The target is a head-tail connector protein from Clostridium.

Target sequence: MELGELKPKLNIDYDDDDVDLQFYMDAAQAYIDKSVGEGYKTDDKLIKISELALQKLVSDMYNNKSAYISAQVKKDNIISTIFSLLGNATELVEE

Starting minibinder: SEIELEREILEALVELAGEAMKRNASRKSVENFIRVAQLLREALDEEAARILRKALRRRYERARAKISPELRERVERALRESQ

Folding the sequences together gives this model.
Amino acid sequence: MELGELKPKLNIDYDDDDVDLQFYMDAAQAYIDKSVGEGYKTDDKLIKISELALQKLVSDMYNNKSAYISAQVKKDNIISTIFSLLGNATELVEE
Amino acid sequence: SEIELEREILEALVELAGEAMKRNASRKSVENFIRVAQLLREALDEEAARILRKALRRRYERARAKISPELRERVERALRESQ
């Protein structure tokens, strides 16, 4: 997912935060791949779910002005649930 | 918007939780299903949540026979409480 795709989904039409947003995107993507593995990247449905997780993480980091992803995942039931289901589904595909 | 993103996430989670139970009614898959039911209690879009709770119920009923009695009780409790 590219920054130009993300900003409309988050209803951001202002360019001043693009450097921060790109940093949040890169950090969130790395965290997702570390947390659930990369096996989801072979399944279009799982890719789309990972992009929803990315959107949610970046939105939260942007609104909080914080890159503490692990703390956000621990305190956010929606994010932690995405990761649990995505990780379980990734294991099933790799088998 | 935040409401629309949450709705898309919840829709995807219902689909994924249902498919995981259909393939393998493992303890992990069932517990993830319960987590999704619990999330629907707090959904920002109440109309979408109502529709998604019905979808979870249908997916559970289709998979029910493959789920241990202990886990069935937990799922049924979660489905009742999410309404």
């Amino acid at each position: 997912m590219e920054l130009g795709e993300l900003k409309p989904k988050l209803n951001i039409d202002y360019d001043d935060d693009d450097v921060d947003l790109q940093f949040y995107m890169d950090a969130a993507q790395a965290y997702i791949d570390k947390s659930v593995g990369e096996g989801y990247k072979t399944d279009d449905k799982l890719i789309k779910i990972s992009e929803l997780a990315l959107q949610k993480l970046v939105s939260d980091m942007y609104n909080n002005k914080s890159a503490y992803i692990s703390a956000q995942v621990k305190k956010d039931n929606i994010i932690s649930t995405i990761f649990s289901l995505l990780g379980n589904a990734t294991e099933l595909v790799e088998e | 918007s935040e409401i629309e993103l949450e709705r898309e996430i919840l829709e995807a989670l219902v689909e994924l939780a249902g498919e995981a139970m259909k393939r393998n009614a493992s303890r992990k898959s069932v517990e993830n299903f319960i987590r999704v039911a619990q999330l629907l209690r707090e959904a920002l879009d109440e109309e979408a949540a109502r529709i998604l709770r019905k979808a979870l119920r249908r997916r559970y009923e289709r998979a029910r026979a493959k789920i241990s009695p202990e886990l069935r009780e937990r799922v049924e409790r979660a489905l009742r409480e999410s309404q």

All structures here are computed, and every rise, fall or lack of change in binding is a prediction rather than a measurement.

## Mutant 1: Three nonpolar positions

What happens when the binder takes L5Y and L16F in helix 1, plus L39M in helix 2? The predicted loss is large. The original leucines touch target Gln55 and Lys56 (Leu5), a greasy patch around Ile49 and Leu85 (Leu16), and Asn77, Ile78 and Thr81 (Leu39). The mutant cannot be placed reliably, so no single swap can be blamed.

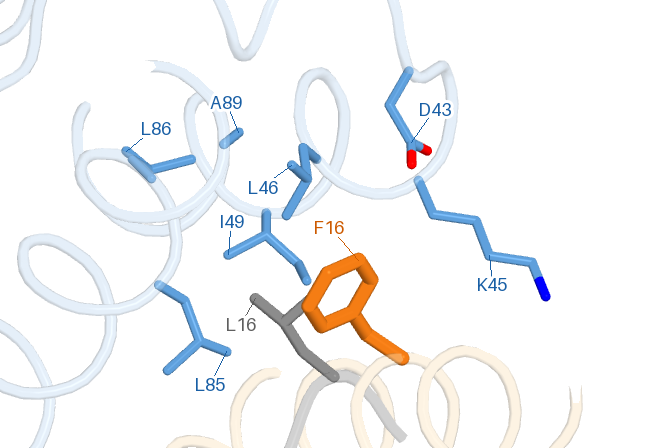
L16F beside target Leu46, Ile49 and Leu85, with the old side chain gray, the new one orange and the target's residues blue. Here and below, any dashes link polar atoms that lie close in one sampled model; the description keeps to bonds found in a majority of the models.

## Mutant 2: Positions 5 and 32

How does the starting design respond to L5D with N32M? The predicted effect is strongly negative. Aspartate puts a charge in place of Leu5's nonpolar surface, and methionine cannot reproduce the hydrogen bond from Asn32, in helix 2, to target Ser84. Either could matter, but the bound arrangement is too uncertain to tell.

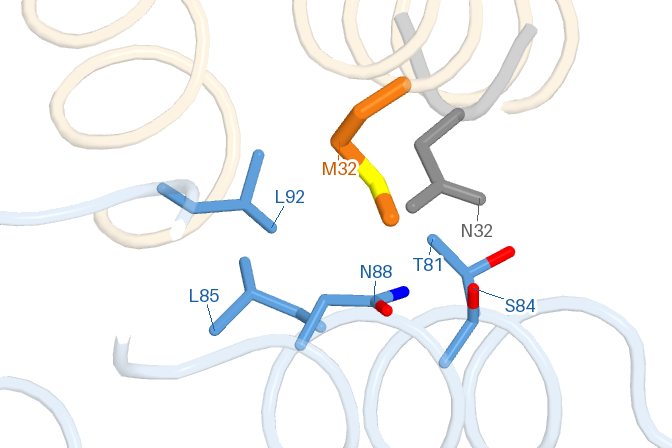
N32M near target Ser84, Leu85 and Asn88.

## Mutant 3: Position 8

What does E8V do in helix 1? It brings a predicted gain and becomes the current lead. Both glutamate and valine touch target Leu52, but an uncharged, greasy side chain probably suits that leucine better. Binder Leu13 also picks up target Ile49 and Thr81.

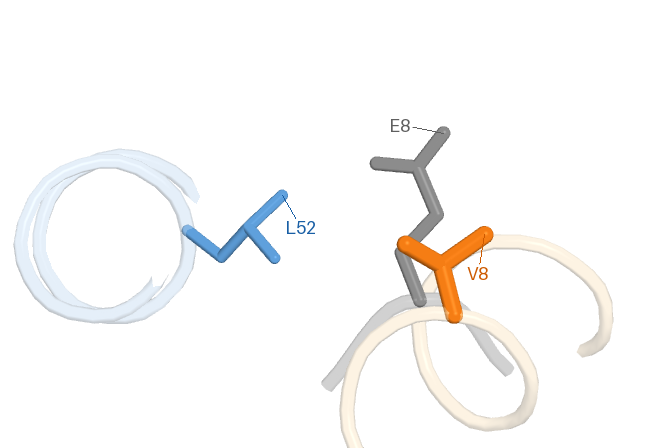
E8V next to target Leu52.

## Mutant 4: Position 13

What follows from L13A, in the middle of helix 1? Predicted binding is about the same, and the swap is not kept. Leu13 meets target Ile49, Thr81 and Ile82, whereas alanine only grazes Ile82 and Leu85. New contacts elsewhere, including a salt bridge from binder Lys28 to target Glu91, may compensate.

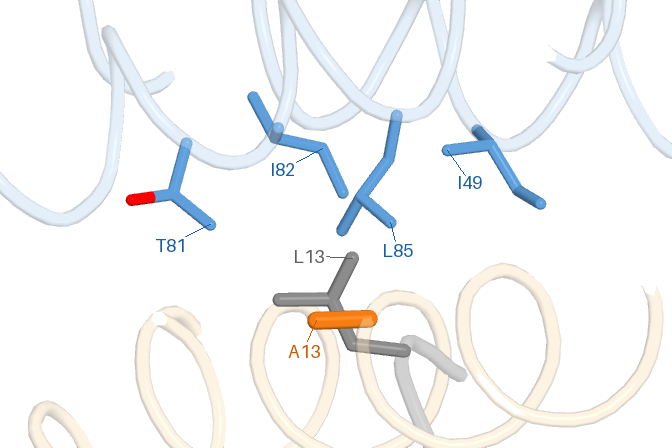
L13A among target Ile49, Thr81, Ile82 and Leu85.

## Mutant 5: Along helix 2

How does the current lead fare with K28Q and L39T? A large loss is predicted. Gln28 stays against target Asn88 but lacks lysine's hydrogen bond to Ser84. Thr39 hydrogen-bonds to target Thr81 and keeps Ile78, yet no longer reaches Asn77. The lost charge and the smaller nonpolar surface are both plausible causes.

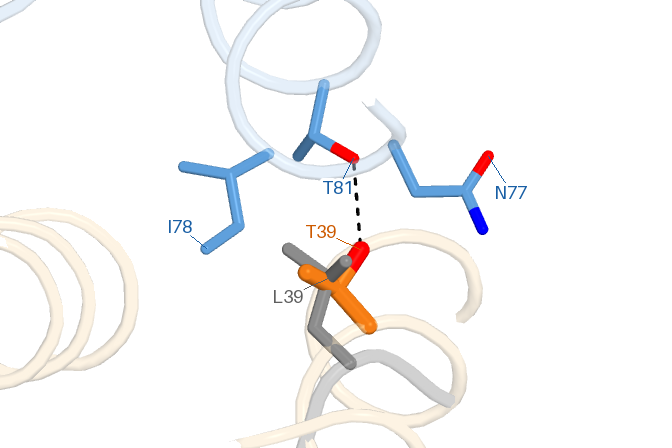
L39T facing target Asn77, Ile78 and Thr81.

## Mutant 6: Three charged positions

What comes of E6M in helix 1 with K28Y and R35K in helix 2? The predicted effect is sharply negative. Met6 keeps glutamate's contact with target Ile78, and Tyr28 bonds to the backbone of Ser84 and Asn88. Lys35 holds Ser84 but gives up Ser80 and Thr81, perhaps because lysine offers fewer hydrogen-bonding directions than arginine. The swaps' separate shares are unknown.

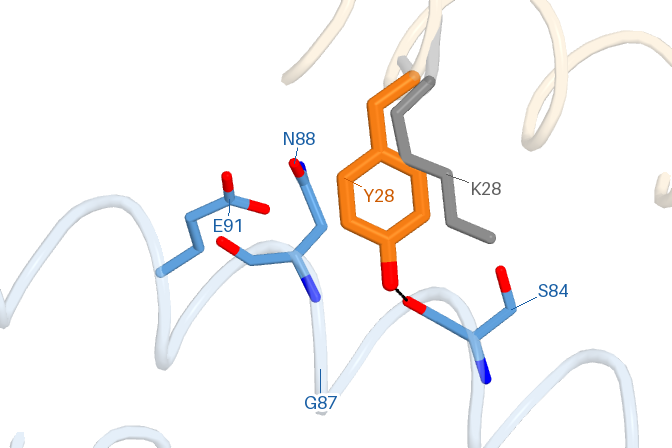
K28Y beside target Ser84, Gly87, Asn88 and Glu91.

## Mutant 7: Position 16

What does L16F do by itself? It gives a predicted loss. The ring keeps leucine's contacts with target Leu46, Ile49 and Leu85 but not Lys45. Binder Ile9 and Leu13 also lose target Ile82 and Thr81, respectively, suggesting that the ring unsettles helix 1.

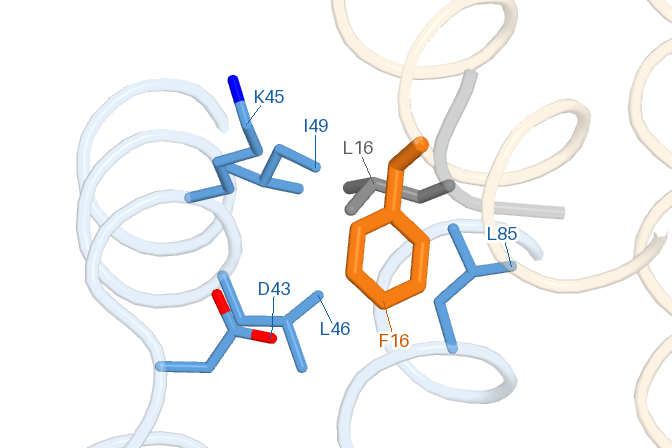
L16F against target Lys45, Leu46, Ile49 and Leu85.

## Mutant 8: A pair of threonines

What is the effect of L5T with V36T? The predicted loss is a large one. Thr5 makes no lasting contact where leucine lay against target Gln55 and Lys56, while position 36, in helix 2, only brushes Thr81 either way. The contacts point toward position 5, though neither swap is tested alone.

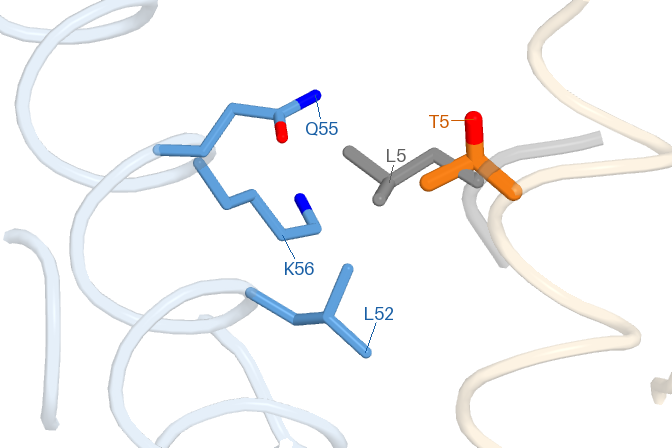
L5T near target Leu52, Gln55 and Lys56.

## Mutant 9: Positions 13 and 16

What if L13F enlarges one side chain while L16V shrinks its neighbor? The predicted effect is heavily negative, and no dependable complex emerges. Both original leucines touch target Ile49, so the new shapes may fit that nonpolar surface poorly.

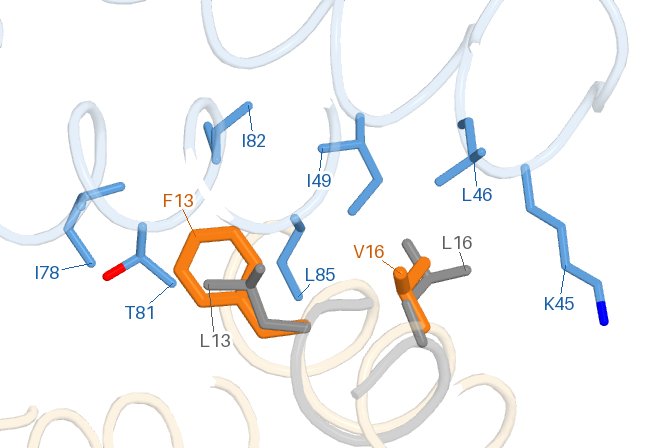
L13F and L16V near target Leu46, Ile49, Ile82 and Leu85.

## Mutant 10: Position 5

How does L5Y fare alone? The result is a predicted loss. Tyrosine keeps target Lys56 and gains a hydrogen bond to the backbone of Leu52, but leaves Gln55. Binder Val8 loses Leu52, so the ring may be displacing a useful contact.

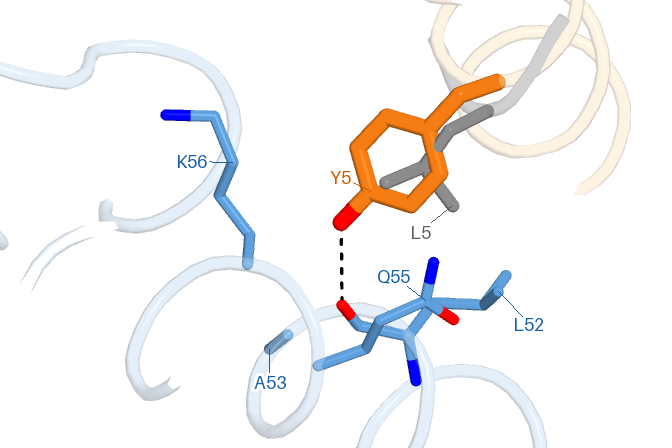
L5Y beside target Leu52, Gln55 and Lys56.

## Mutant 11: Positions 28, 62 and 67

What do K28E, R62K and I67V do together? Their predicted effect is negative. Positions 62, in helix 3, and 67, in a loop, stay clear of the target. Glu28 loses lysine's hydrogen bond to target Ser84 and sits near the like-charged Glu91, making repulsion a likely contributor.

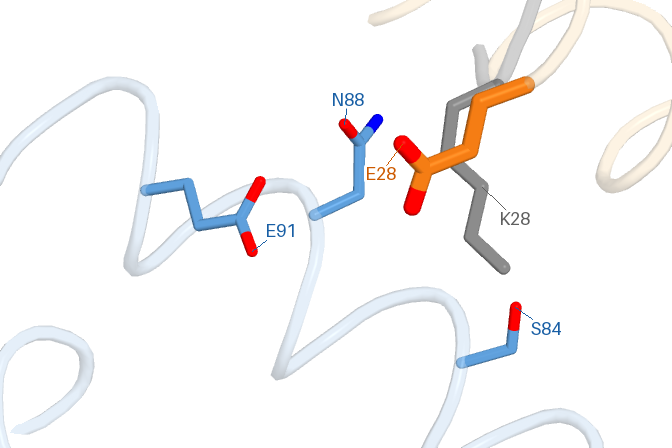
K28E near target Ser84, Asn88 and Glu91.

## Mutant 12: Rings at 16 and 39

What happens with L16W and L39H? A large predicted loss follows. Trp16 newly reaches target Asp43 and Ala89, and His39 adds a hydrogen bond to Thr81. However, binder Glu6 loses target Ile78, and Leu13 loses Ile49 and Thr81. As with Phe16, bulk may disturb the seating of helix 1.

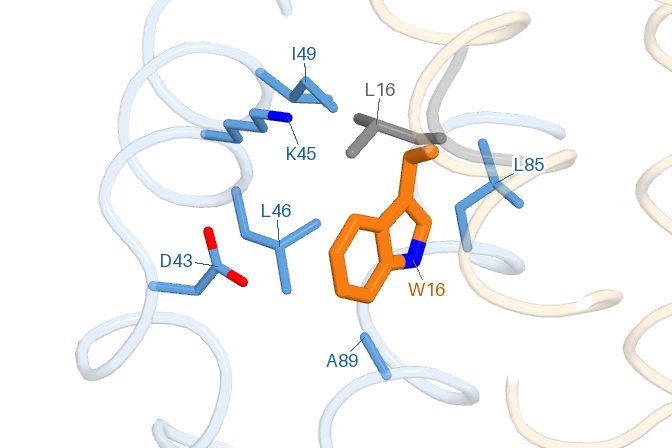
L16W among target Asp43, Leu46, Ile49, Leu85 and Ala89.

## Mutant 13: Positions 15, 24 and 42

How do E15R in helix 1, N24Y in the following loop and E42L in helix 2 combine? The predicted effect is severely negative, with no trustworthy placement on the target. Asn24 only skims target Leu92, and Glu42 has no stable partner. Glu15 forms a salt bridge with target Lys45, which arginine might repel instead.

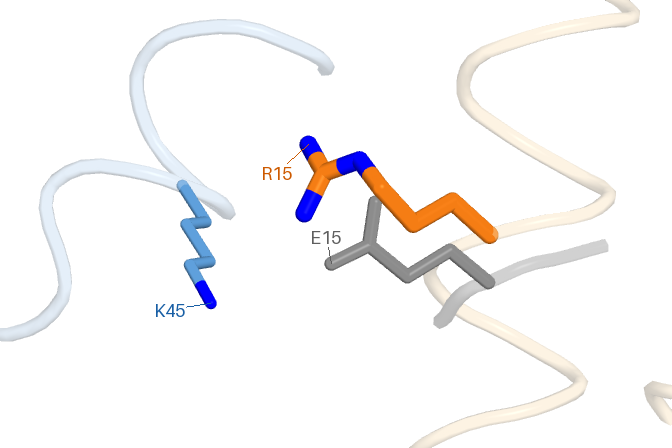
E15R near target Lys45.

## Mutant 14: Position 15

What does E15A do? Predicted binding is essentially unchanged, and the current lead stays. Alanine loses the salt bridge to target Lys45, so that pairing appears dispensable. Its removal alone is unlikely to explain the previous mutant.

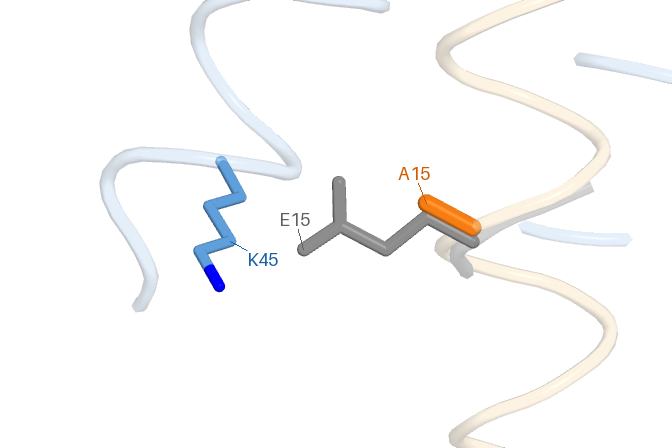
E15A opposite target Lys45.

## Mutant 15: Positions 20 and 24

What comes of A20L, late in helix 1, with N24R in the loop? The predicted effect is positive, and both swaps enter the current lead. Leu20 reaches target Asn88 and Ala89, where alanine made no steady contact. Arg24 lies against target Leu92 and forms a salt bridge with Glu95. Together they extend the interface, though their contributions cannot be separated.

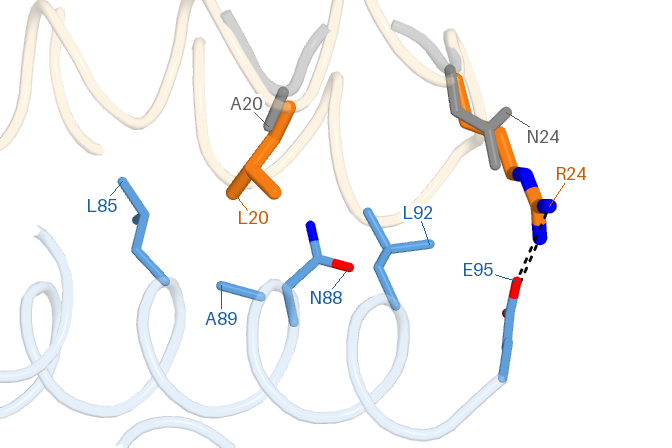
A20L and N24R beside target Asn88, Ala89, Leu92 and Glu95.

## Mutant 16: Positions 9 and 24

How does the current lead take I9F with R24M? The predicted loss is large. In helix 1, Phe9 keeps target Leu52, Lys56 and Ile78 but loses Ile82, and binder Leu5 and Glu6 lose their contacts too. Met24 retains target Leu92 without the Glu95 salt bridge. Crowding and lost charge may both contribute.

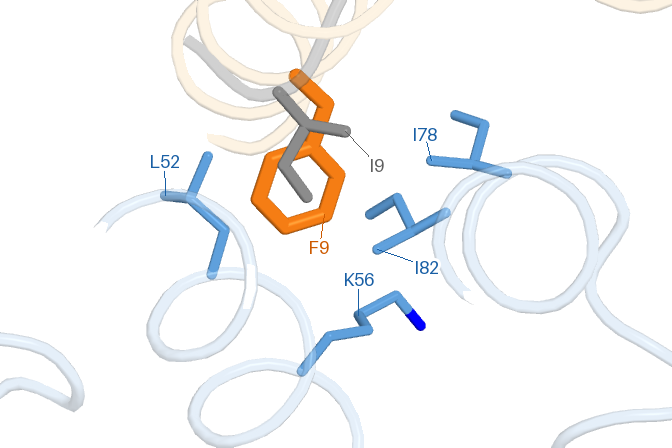
I9F among target Leu52, Lys56, Ile78 and Ile82.

## Mutant 17: Positions 9, 13 and 39

What follows from I9W, L13W and L39K? The predicted effect is strongly negative, and the binder finds no convincing position. The original side chains cover target Ile78, Ile82 and Leu85. Two bulky rings and a charge are probably hard to accommodate on this greasy surface.

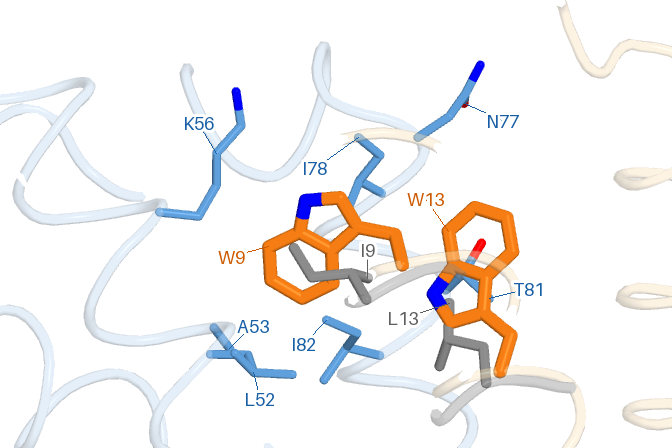
I9W and L13W near target Leu52, Ile78, Thr81 and Ile82.

## Mutant 18: Positions 28 and 32

What do K28R and N32L do together? They give a large predicted loss. Arg28 preserves lysine's salt bridge to target Glu91 and hydrogen-bonds to Asn88. Leu32 keeps target Leu85 but cannot make asparagine's hydrogen bond to Ser84, so it is the likelier cause.

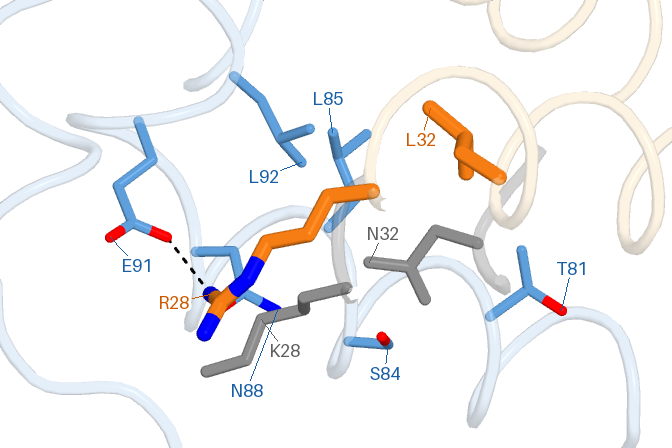
N32L and K28R beside target Ser84, Leu85, Asn88 and Glu91.

## Mutant 19: Positions 6, 12 and 28

What is the effect of E6D and A12E in helix 1, together with K28R? A gain is predicted, and all three are kept. Asp6 still touches target Ile78 and adds a salt bridge to Lys56. Glu12 keeps alanine's contact with target Ile49, reaches Leu52 and pairs with Lys48. Arg28 maintains the Glu91 bridge. Charge matching probably helps, though no swap is isolated.

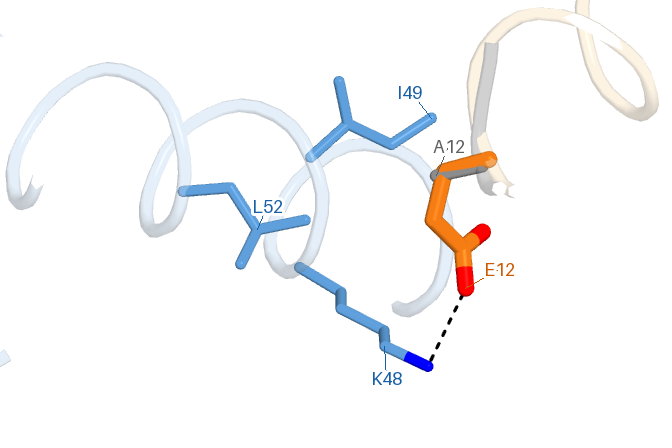
A12E against target Lys48, Ile49 and Leu52.

## What the target wants

The best design carries E6D, E8V, A12E, A20L, N24R and K28R, with a confidently modelled interface and a large predicted gain over the start.

Final sequence: SEIELDRVILEELVELAGELMKRRASRRSVENFIRVAQLLREALDEEAARILRKALRRRYERARAKISPELRERVERALRESQ

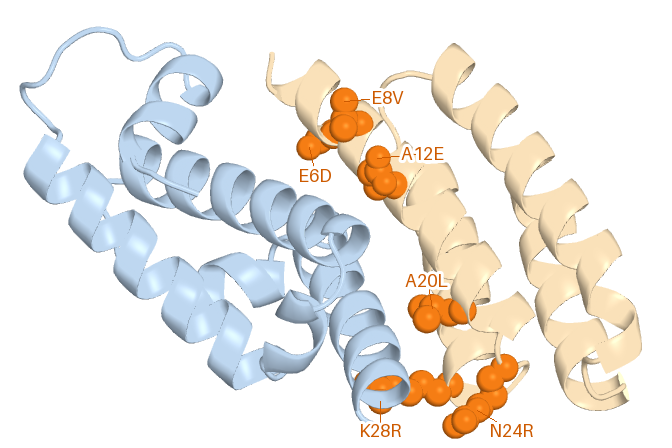
The final complex, with the target pale blue, the binder pale orange and side chains that differ from the start as orange spheres.

The predictions favor aliphatic side chains at binder positions 5, 8, 9, 16, 20 and 39, covering the target surface around Ile49, Leu52, Ile78, Ile82, Leu85 and Ala89. Position 13 tolerates either leucine or alanine. Binder Asn32 and Arg35 supply hydrogen bonds along the target's polar strip of Ser80, Thr81, Ser84 and Asn88.

Around this core, the favored designs match charges: acids at binder positions 6 and 12 for target Lys56 and Lys48, and bases at 24 and 28 for target Glu95 and Glu91. Binder Glu15 appears optional.

The predictions argue against aromatic rings at binder positions 5 and 16. On the weaker evidence of combined swaps, they also disfavor rings at 9 and 13, short polar residues at 5, polar or charged residues at 39, an acid at 28, and nonpolar replacements for Asn32.